# Side-chain swaps in an antibody Fv against an HxlR-type protein

The target is an HxlR-type helix-turn-helix domain protein from Pseudomonadota. Its site spans helical surfaces and an adjoining loop.

Target sequence: MSTPSPEAVQFAKSAINEAMDILQRRWTLRLLWELKGATLTFRALQAQCGEVSPSVLNQRLAELREAGLVERGEGGYALTSMGVELTTAFSPLTAWAVRWKQSREA

Starting Fv: VH: EVQLVESGGGLVQPGGSLRLSCAASGFTSDYSFFHWVRQAPGKGLEWVASIRPGNGNTYYADSVKGRFTISADTSKNTAYLQMNSLRAEDTAVYYCARDADLGPLVFFFALDYWGQGTLVTVSS VL: DIQMTQSPSSLSASVGDRVTITCRASQDIYNNLAWYQQKPGKAPKLLIYSAEYLQSGVPSRFSGSRSGTDFTLTISSLQPEDFATYYCQQQGLYKRVLTFGQGTKVEIK

Here is the predicted structure of the unmutated complex.
């Protein structure tokens, strides 16, 4: 078993911070959720998200494409394989949240 | 508590039509789908169709695409399955199921809630 | 489309035995797998979601695990009430298609 280098530790901290910068933006998690299992046009995404403005939606999609989480093809927007993997990474947080809420109600 | 009650099953001849209903009580959410899952006698579970209430997005198994239509009435918290051009292989108990109200941080739908099932028999 | 191959199709075991049931996905589905129990004449009941997380109210003798595309349901000490058929289920990652395994009938000797 090897001890991670200081550079490896700093890389991991930077990576999670960058991911969180993207994920905390309004509409971003909703877009990832809407795109899991679907390919959607811009107009379909706007309709499903409701009150999002076209300019904000365009900006969020551009950010997700630059991050390699979303791609645009002939049928519209879809998650990349890395985007799909990201969506599965929320399962332990969900499980924790259920336990946390139950502990507050006990 | 969440309860799902299916109705509308029965005997129908091949080529006929039938409409199933699933009335839900307990909660509703933009993120929670209605699902239809069927089970032929002595066989395993087969997903049939799903709908997201409100926006009307629908998804179908290939075996029923073009013949079955899922719909929902959000004011009644009810989903429907219109089954047309029925075949003998559509004979099954049809279950309504729903995932929990999970919100946008939960990206996988497990079927937490199930109805009792309604029997559809397609026979001459 | 993603195929789920469940094994064994049936098994017999004694009360107290450790029972293992497996599902294999035809392609990577990450942790997007659920396990259900179904008793004769009843609707299925959710046991495990997201491969490893126990649904509320399910006894702790049930557990789930994943290794790549191989998923395992384990009953650590089989009880008489565990006589049932067990199904795995996945949701498609690129299409919202649900697929069930063929089922495993567990008989108590």
């Amino acid at each position: 078993m090897s001890t991670p280098s200081p550079e490896a530790v700093q890389f991991a901290k930077s990576a999670i911070n960058e991911a969180m910068d993207i994920l905390q933006r309004r509409w971003t998690l909703r877009l990832l959720w809407e795109l899991k299992g679907a390919t959607l046009t811009f107009r379909a995404l706007q309709a499903q998200c409701g009150e999002v403005s076209p300019s904000v939606l365009n900006q969020r999609l551009a950010e997700l494409r630059e991050a390699g989480l979303v791609e645009r093809g002939e049928g519209g927007y879809a998650l990349t394989s890395m985007g799909v993997e990201l969506t599965t990474a929320f399962s332990p947080l969900t499980a924790w949240a259920v336990r946390w809420k139950q502990s507050r109600e006990a | 508590e969440v309860q799902l009650v299916e109705s509308g099953g029965g005997l129908v001849q091949p080529g006929g039509s039938l409409r199933l209903s699933c009335a839900a009580s307990g909660f509703t959410s933009d993120y929670s789908f209605f699902h239809w899952v069927r089970q032929a006698p002595g066989k395993g579970l087969e997903w049939v169709a799903s709908i997201r209430p409100g926006n009307g997005n629908t998804y179908y198994a290939d075996s029923v695409k073009g013949r079955f239509t899922i719909s929902a009435d959000t004011s009644k918290n009810t989903a429907y399955l219109q089954m047309n051009s029925l075949r003998a292989e559509d004979t099954a108990v049809y279950y309504c199921a729903r995932d929990a109200d999970l919100g946008p941080l939960v990206f996988f739908f497990a079927l937490d809630y199930w109805g009792q099932g309604t029997l559809v028999t397609v026979s001459s | 489309d993603i195929q789920m191959t469940q094994s064994p199709s049936s098994l017999s075991a004694s009360v107290g035995d450790r029972v293992t049931i497996t599902c294999r996905a035809s392609q990577d589905i990450y942790n997007n797998l659920a396990w259900y129990q179904q008793k004769p004449g009843k609707a299925p009941k959710l046991l495990i979601y997201s491969a490893e997380y126990l649904q509320s109210g399910v006894p702790s003798r049930f557990s789930g695990s994943r290794s790549g595309t191989d998923f395992t349901l384990t009953i650590s000490s089989l009880q008489p009430e565990d006589f049932a058929t067990y199904y795995c289920q996945q949701q498609g990652l690129y299409k919202r298609v649900l697929t069930f395994g063929q089922g495993t009938k567990v008989e108590i000797k």

All structures and binding effects here are model predictions, not experimental findings. HC and LC mark the binder's heavy and light chains, each numbered sequentially; unprefixed residues belong to the target. Each candidate is compared with the parent, the best design so far.

## HC p.Asn55Lys; LC p.Tyr53Phe, p.Gly92Leu

HC Asn55 grazes Gln48, LC Tyr53 packs against Ser91, Pro92 and Ala95, and LC Gly92 skims Gly37. Introducing these swaps lowers predicted affinity, so the parent stays. No reliable pose emerges to explain why.

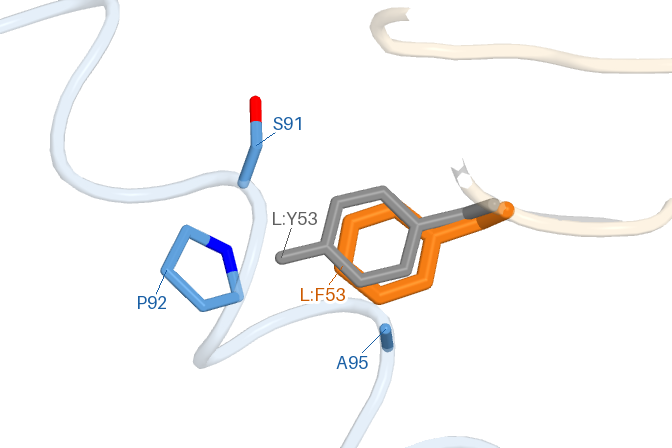
LC p.Tyr53Phe, overlaid on the parent's pose, by Ser91, Pro92 and Ala95 (old side chain gray, new orange, target blue). Here and below, any dashes link polar atoms that lie close in one sampled model; some don't hold up in repeat predictions, and the text doesn't count them.

## HC p.Tyr31Phe, p.Asn57Glu, p.Leu105Val

HC Tyr31 hydrogen-bonds to Arg30 and rests on it and Trp33. HC Asn57 bonds to Gln48, and HC Leu105 contacts Leu29 and Phe90. Under these swaps, the modelled interface weakens, and the parent stands. The pose is too uncertain to interpret.

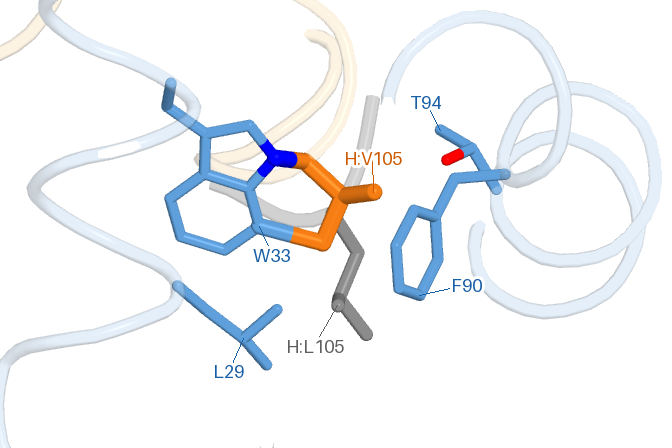
HC p.Leu105Val with Leu29, Trp33, Phe90 and Thr94.

## HC p.Tyr31Glu, p.Arg52Asn; LC p.Tyr53Leu

HC Tyr31 and HC Arg52 both lie against Trp33, the arginine also salt-bridging Glu34; LC Tyr53 covers Pro92. This candidate's predicted affinity comes out far behind, and it is dropped. Without a dependable pose, losing two rings and a salt bridge is only a plausible cause.

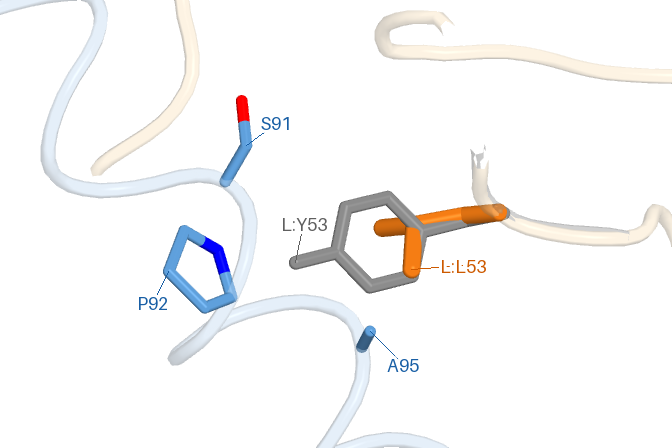
LC p.Tyr53Leu, overlaid on the parent's pose, by Ser91, Pro92 and Ala95.

## HC p.Tyr31Phe

HC Tyr31 offers Arg30 both a ring and a hydrogen bond. This swap strengthens predicted binding and is carried forward. The bond disappears, but packing on Arg30 and Trp33 persists, suggesting the ring matters more than its hydroxyl. HC Pro104 now reaches Arg30, and HC Phe108 reaches Thr94.

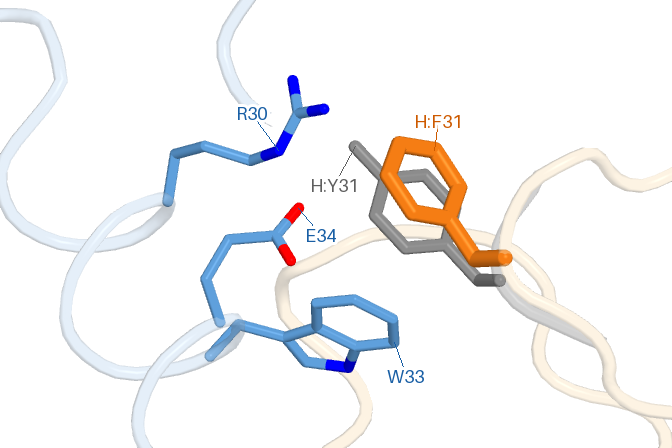
HC p.Tyr31Phe with Arg30, Trp33 and Glu34.

## LC p.Asn32Tyr, p.Gln91Asp

LC Asn32 hydrogen-bonds to Lys36, while LC Gln91 has no stable contact. Given these swaps, the model expects improved binding, and both are kept. LC Tyr32 packs against Lys36 and Thr88 and bonds to Thr87; LC Asp91 salt-bridges Lys36. The pair probably suits lysine's hydrocarbon stem and charged tip, though neither swap is tested alone.

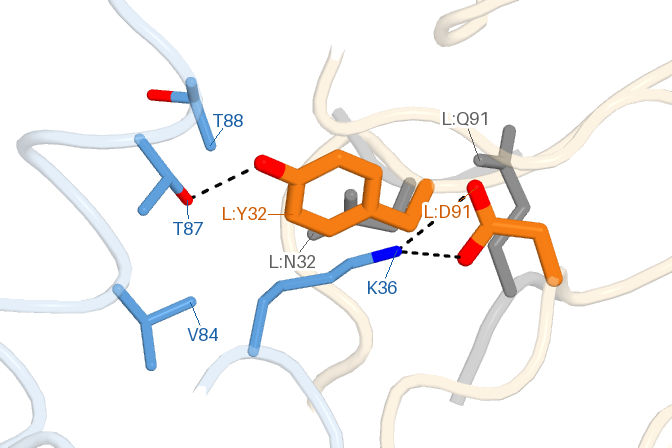
LC p.Asn32Tyr and p.Gln91Asp with Lys36, Thr87 and Thr88.

## HC p.Phe31Ser; LC p.Asn31Tyr, p.Gly92Glu

HC Phe31 covers Arg30 and Trp33, LC Asn31 touches Thr88 and bonds to Ser91, and LC Gly92 skims Gly37. Introducing these swaps sharply lowers predicted affinity; none is kept. The pose shifts, with LC Tyr31 against Ser91, Pro92 and Ala95 and LC Glu92 unengaged. HC Ser31 seems too small to replace the ring's packing.

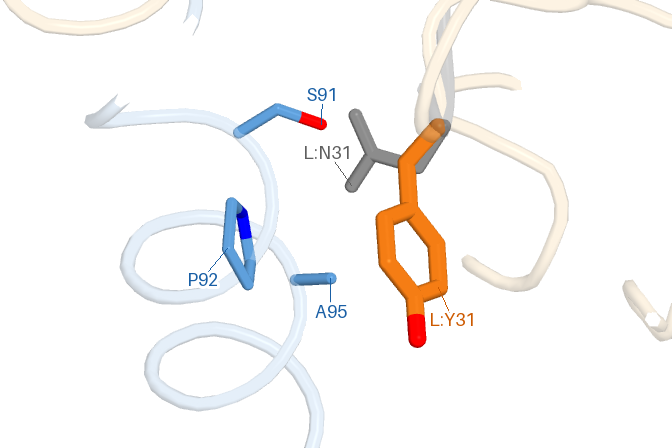
LC p.Asn31Tyr by Ser91, Pro92 and Ala95, with the parent overlaid on the new pose.

## HC p.Pro104Ala

HC Pro104 sits against Arg30 and Trp33. Under this swap, the modelled interface is about as strong, and the parent stays. Alanine keeps both contacts, so proline's rigidity appears dispensable.

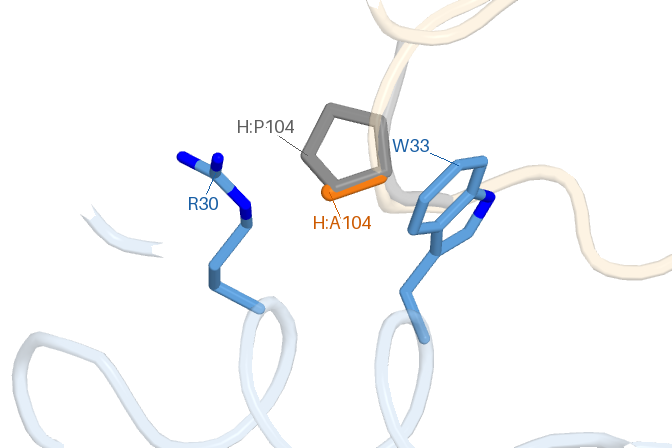
HC p.Pro104Ala with Arg30 and Trp33.

## HC p.Phe31Arg, p.Asn57Gln; LC p.Tyr32Glu

HC Phe31 covers Arg30 and Trp33, HC Asn57 bonds to Gln48, and LC Tyr32 engages Lys36, Thr87 and Thr88. Predicted affinity falls behind the parent's, and the candidate is discarded. LC Glu32 salt-bridges Lys36 but loses Thr87, and HC Gln57 loses Gln48. HC Arg31 approaches Arg30, where like charges probably repel.

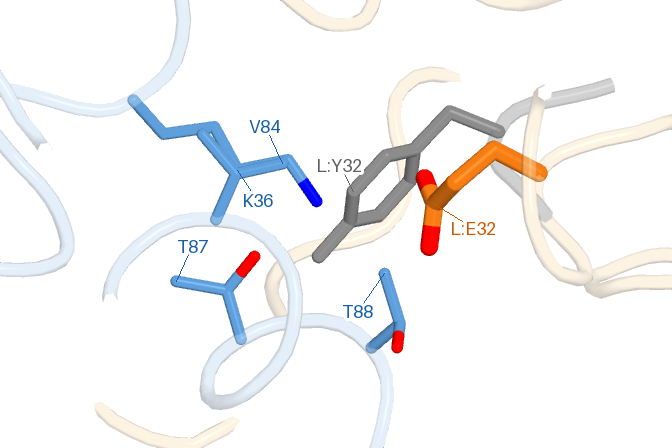
LC p.Tyr32Glu with Lys36, Thr87 and Thr88.

## HC p.Pro104Phe; LC p.Tyr32Glu, p.Leu93Phe

HC Pro104 touches Arg30 and Trp33; LC Tyr32 and LC Leu93 both pack against Lys36. These swaps leave predicted binding roughly as is, so the parent remains. HC Phe104 adds Leu29 and LC Glu32 salt-bridges Lys36, but neither new LC residue packs on that lysine. Gains and losses may cancel.

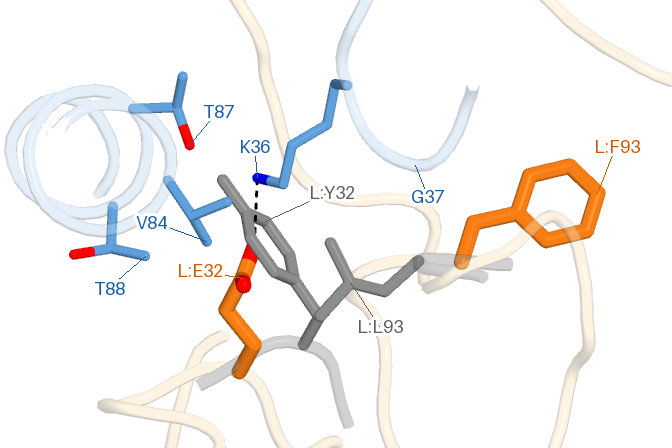
LC p.Tyr32Glu and p.Leu93Phe with Lys36, Gly37 and Thr88.

## HC p.Pro104Phe, p.Phe109Arg; LC p.Leu93Val

HC Pro104 and HC Phe109 contact Trp33, and LC Leu93 contacts Lys36. Given these swaps, expected binding improves, making this the new parent. HC Phe104 spans Leu29, Arg30 and Trp33, while HC Arg109 only brushes Trp33. LC Val93 forms a backbone hydrogen bond with Gly37. Broader packing and a better-seated loop may both contribute.

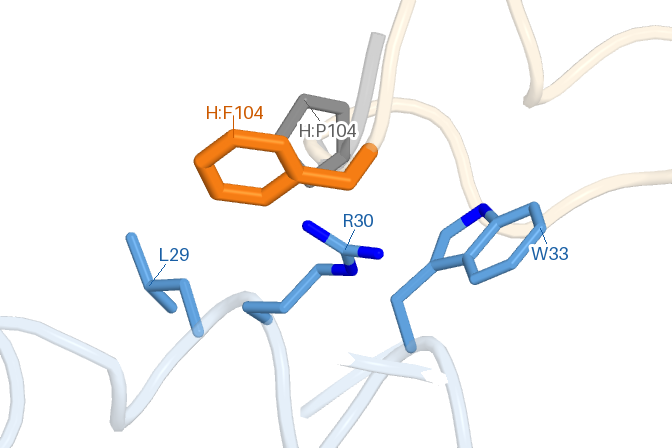
HC p.Pro104Phe with Leu29, Arg30 and Trp33.

## HC p.Gly103Phe

HC Gly103 makes only glancing contact with Trp33. Introducing phenylalanine greatly lowers predicted affinity, and glycine stays. The ring gains no real contact, while HC Phe108 leaves Thr94 and LC Asp91 loses a backbone bond to Lys36. CDR-H3 may need glycine's flexibility or small size here.

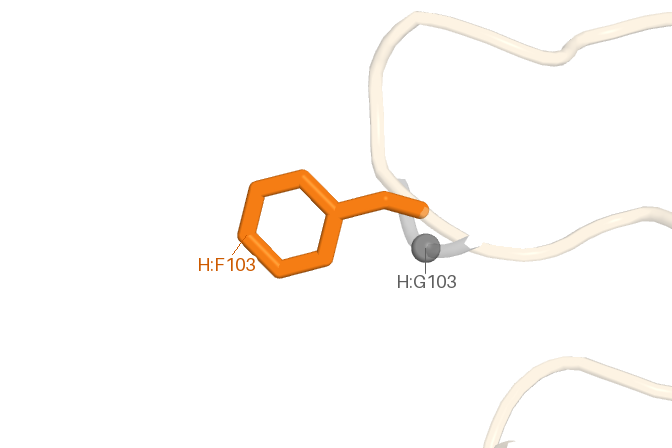
HC p.Gly103Phe, with no target residue near enough to draw.

## HC p.Phe31Met, p.Leu105His, p.Phe107Leu

HC Phe31 covers Arg30 and Trp33, HC Leu105 touches Leu29, and HC Phe107 nestles among Leu32, Trp33, Lys36, Thr87 and Phe90. Under these swaps, the modelled interface becomes much weaker, and the parent holds. HC Met31 and HC His105 keep their partners, but HC Leu107 stops packing on Leu32 and Lys36, possibly underfilling this pocket.

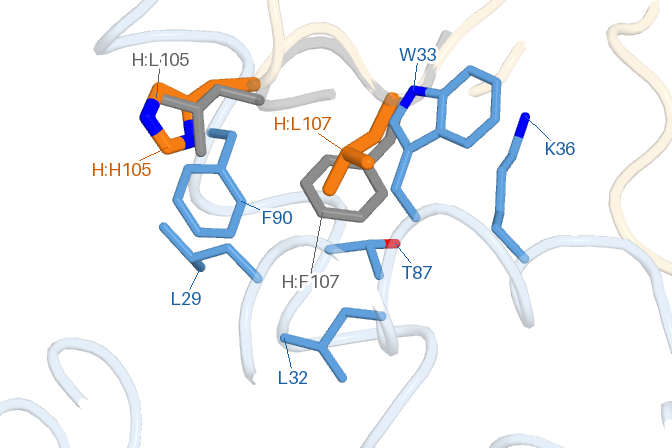
HC p.Phe107Leu and p.Leu105His with Leu29, Leu32, Trp33, Lys36 and Phe90.

## HC p.Phe108Asn, p.Asp112Ala; LC p.Lys95Ser

HC Phe108 rests on Thr94, HC Asp112 has no lasting contact, and LC Lys95 grazes Gly37. Predicted affinity comes out ahead, and all three swaps are kept. The new residues make little or no contact. Elsewhere, HC Arg109 packs against Trp33 and LC Asn31 bonds to Ser91, but other bonds vanish, so contacts do not explain the gain.

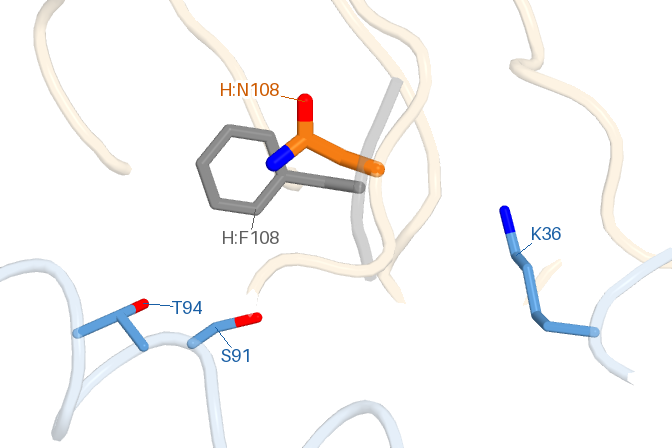
HC p.Phe108Asn with Lys36, Ser91 and Thr94.

## HC p.Asn57Asp; LC p.Tyr30Thr, p.Tyr94Val

HC Asn57 bonds to Gln48. LC Tyr30 lies across Val84, Glu85 and Thr88 and bonds to the Ser81 backbone; LC Tyr94 skims Gly37 and Ala38. These swaps greatly weaken predicted binding and are dropped. All three replacements make only marginal contact, and LC Thr30 looks too short to cover the helix.

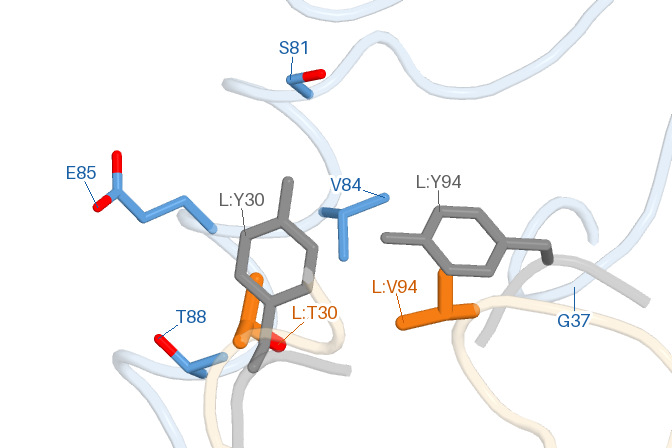
LC p.Tyr30Thr and p.Tyr94Val with Gly37, Ser81, Val84, Glu85 and Thr88.

## LC p.Tyr49Gly, p.Val93Ile

LC Tyr49, a framework residue, brushes Ala95, and LC Val93 bonds to Gly37 through the backbone. Given these swaps, the model expects diminished binding, so the parent stays. LC Ile93 keeps the bond and adds Val84, while LC Gly49 loses contact. Removing the tyrosine may deprive nearby loops of support.

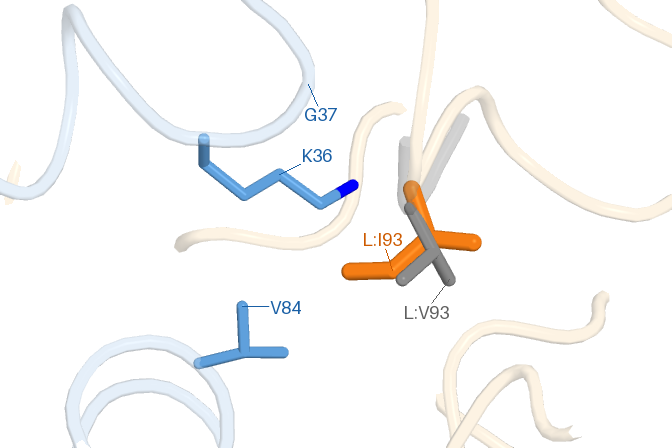
LC p.Val93Ile with Lys36, Gly37 and Val84.

## HC p.Leu105Asp; LC p.Asn31Met, p.Ser95Asn

HC Leu105 touches Leu29, LC Asn31 contacts Thr88 and bonds to Ser91, and LC Ser95 grazes Gly37. Introducing these swaps markedly lowers predicted affinity, and none is retained. LC Met31 loses the Ser91 bond, while LC Asn95 changes little. HC Asp105 bonds to Ser91 instead of touching Leu29, and HC Phe104 loses its packing. A charge probably suits this hydrophobic patch poorly.

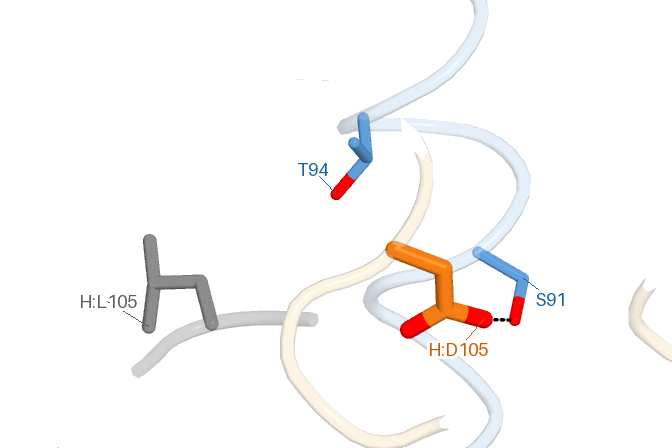
HC p.Leu105Asp by Ser91 and Thr94, with the parent overlaid on the new pose.

## What the predictions favor

The best design carries HC p.Tyr31Phe, p.Pro104Phe, p.Phe108Asn, p.Phe109Arg and p.Asp112Ala, with LC p.Asn32Tyr, p.Gln91Asp, p.Leu93Val and p.Lys95Ser. Its interface is confidently modelled, and its predicted binding far exceeds the starting design's.

Final Fv: VH: EVQLVESGGGLVQPGGSLRLSCAASGFTSDFSFFHWVRQAPGKGLEWVASIRPGNGNTYYADSVKGRFTISADTSKNTAYLQMNSLRAEDTAVYYCARDADLGFLVFNRALAYWGQGTLVTVSS VL: DIQMTQSPSSLSASVGDRVTITCRASQDIYNYLAWYQQKPGKAPKLLIYSAEYLQSGVPSRFSGSRSGTDFTLTISSLQPEDFATYYCQQDGVYSRVLTFGQGTKVEIK

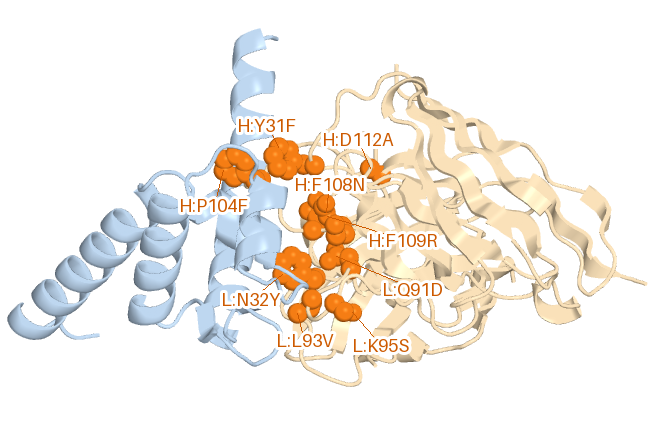
The final complex, target pale blue and binder pale orange, with changed side chains as orange spheres.

The predictions favor hydrophobic cover around Trp33: phenylalanine at HC 31 and HC 107, leucine at HC 105, and a nonpolar residue at HC 104. They favor surrounding Lys36 with a ring at LC 32 and an acid at LC 91, beside backbone bonds from CDR-L3 to Gly37. Tyrosines at LC 30 and LC 53 cover the helix from Val84 to Ala95, while HC Arg52, HC Asn57 and LC Asn31 supply polar partners for Glu34, Gln48 and Ser91.

The clearest thing to avoid is bulk at HC 103. Charge at HC 31 or HC 105 and smaller replacements for the contacting rings also appear unfavorable, although that evidence comes from combined swaps.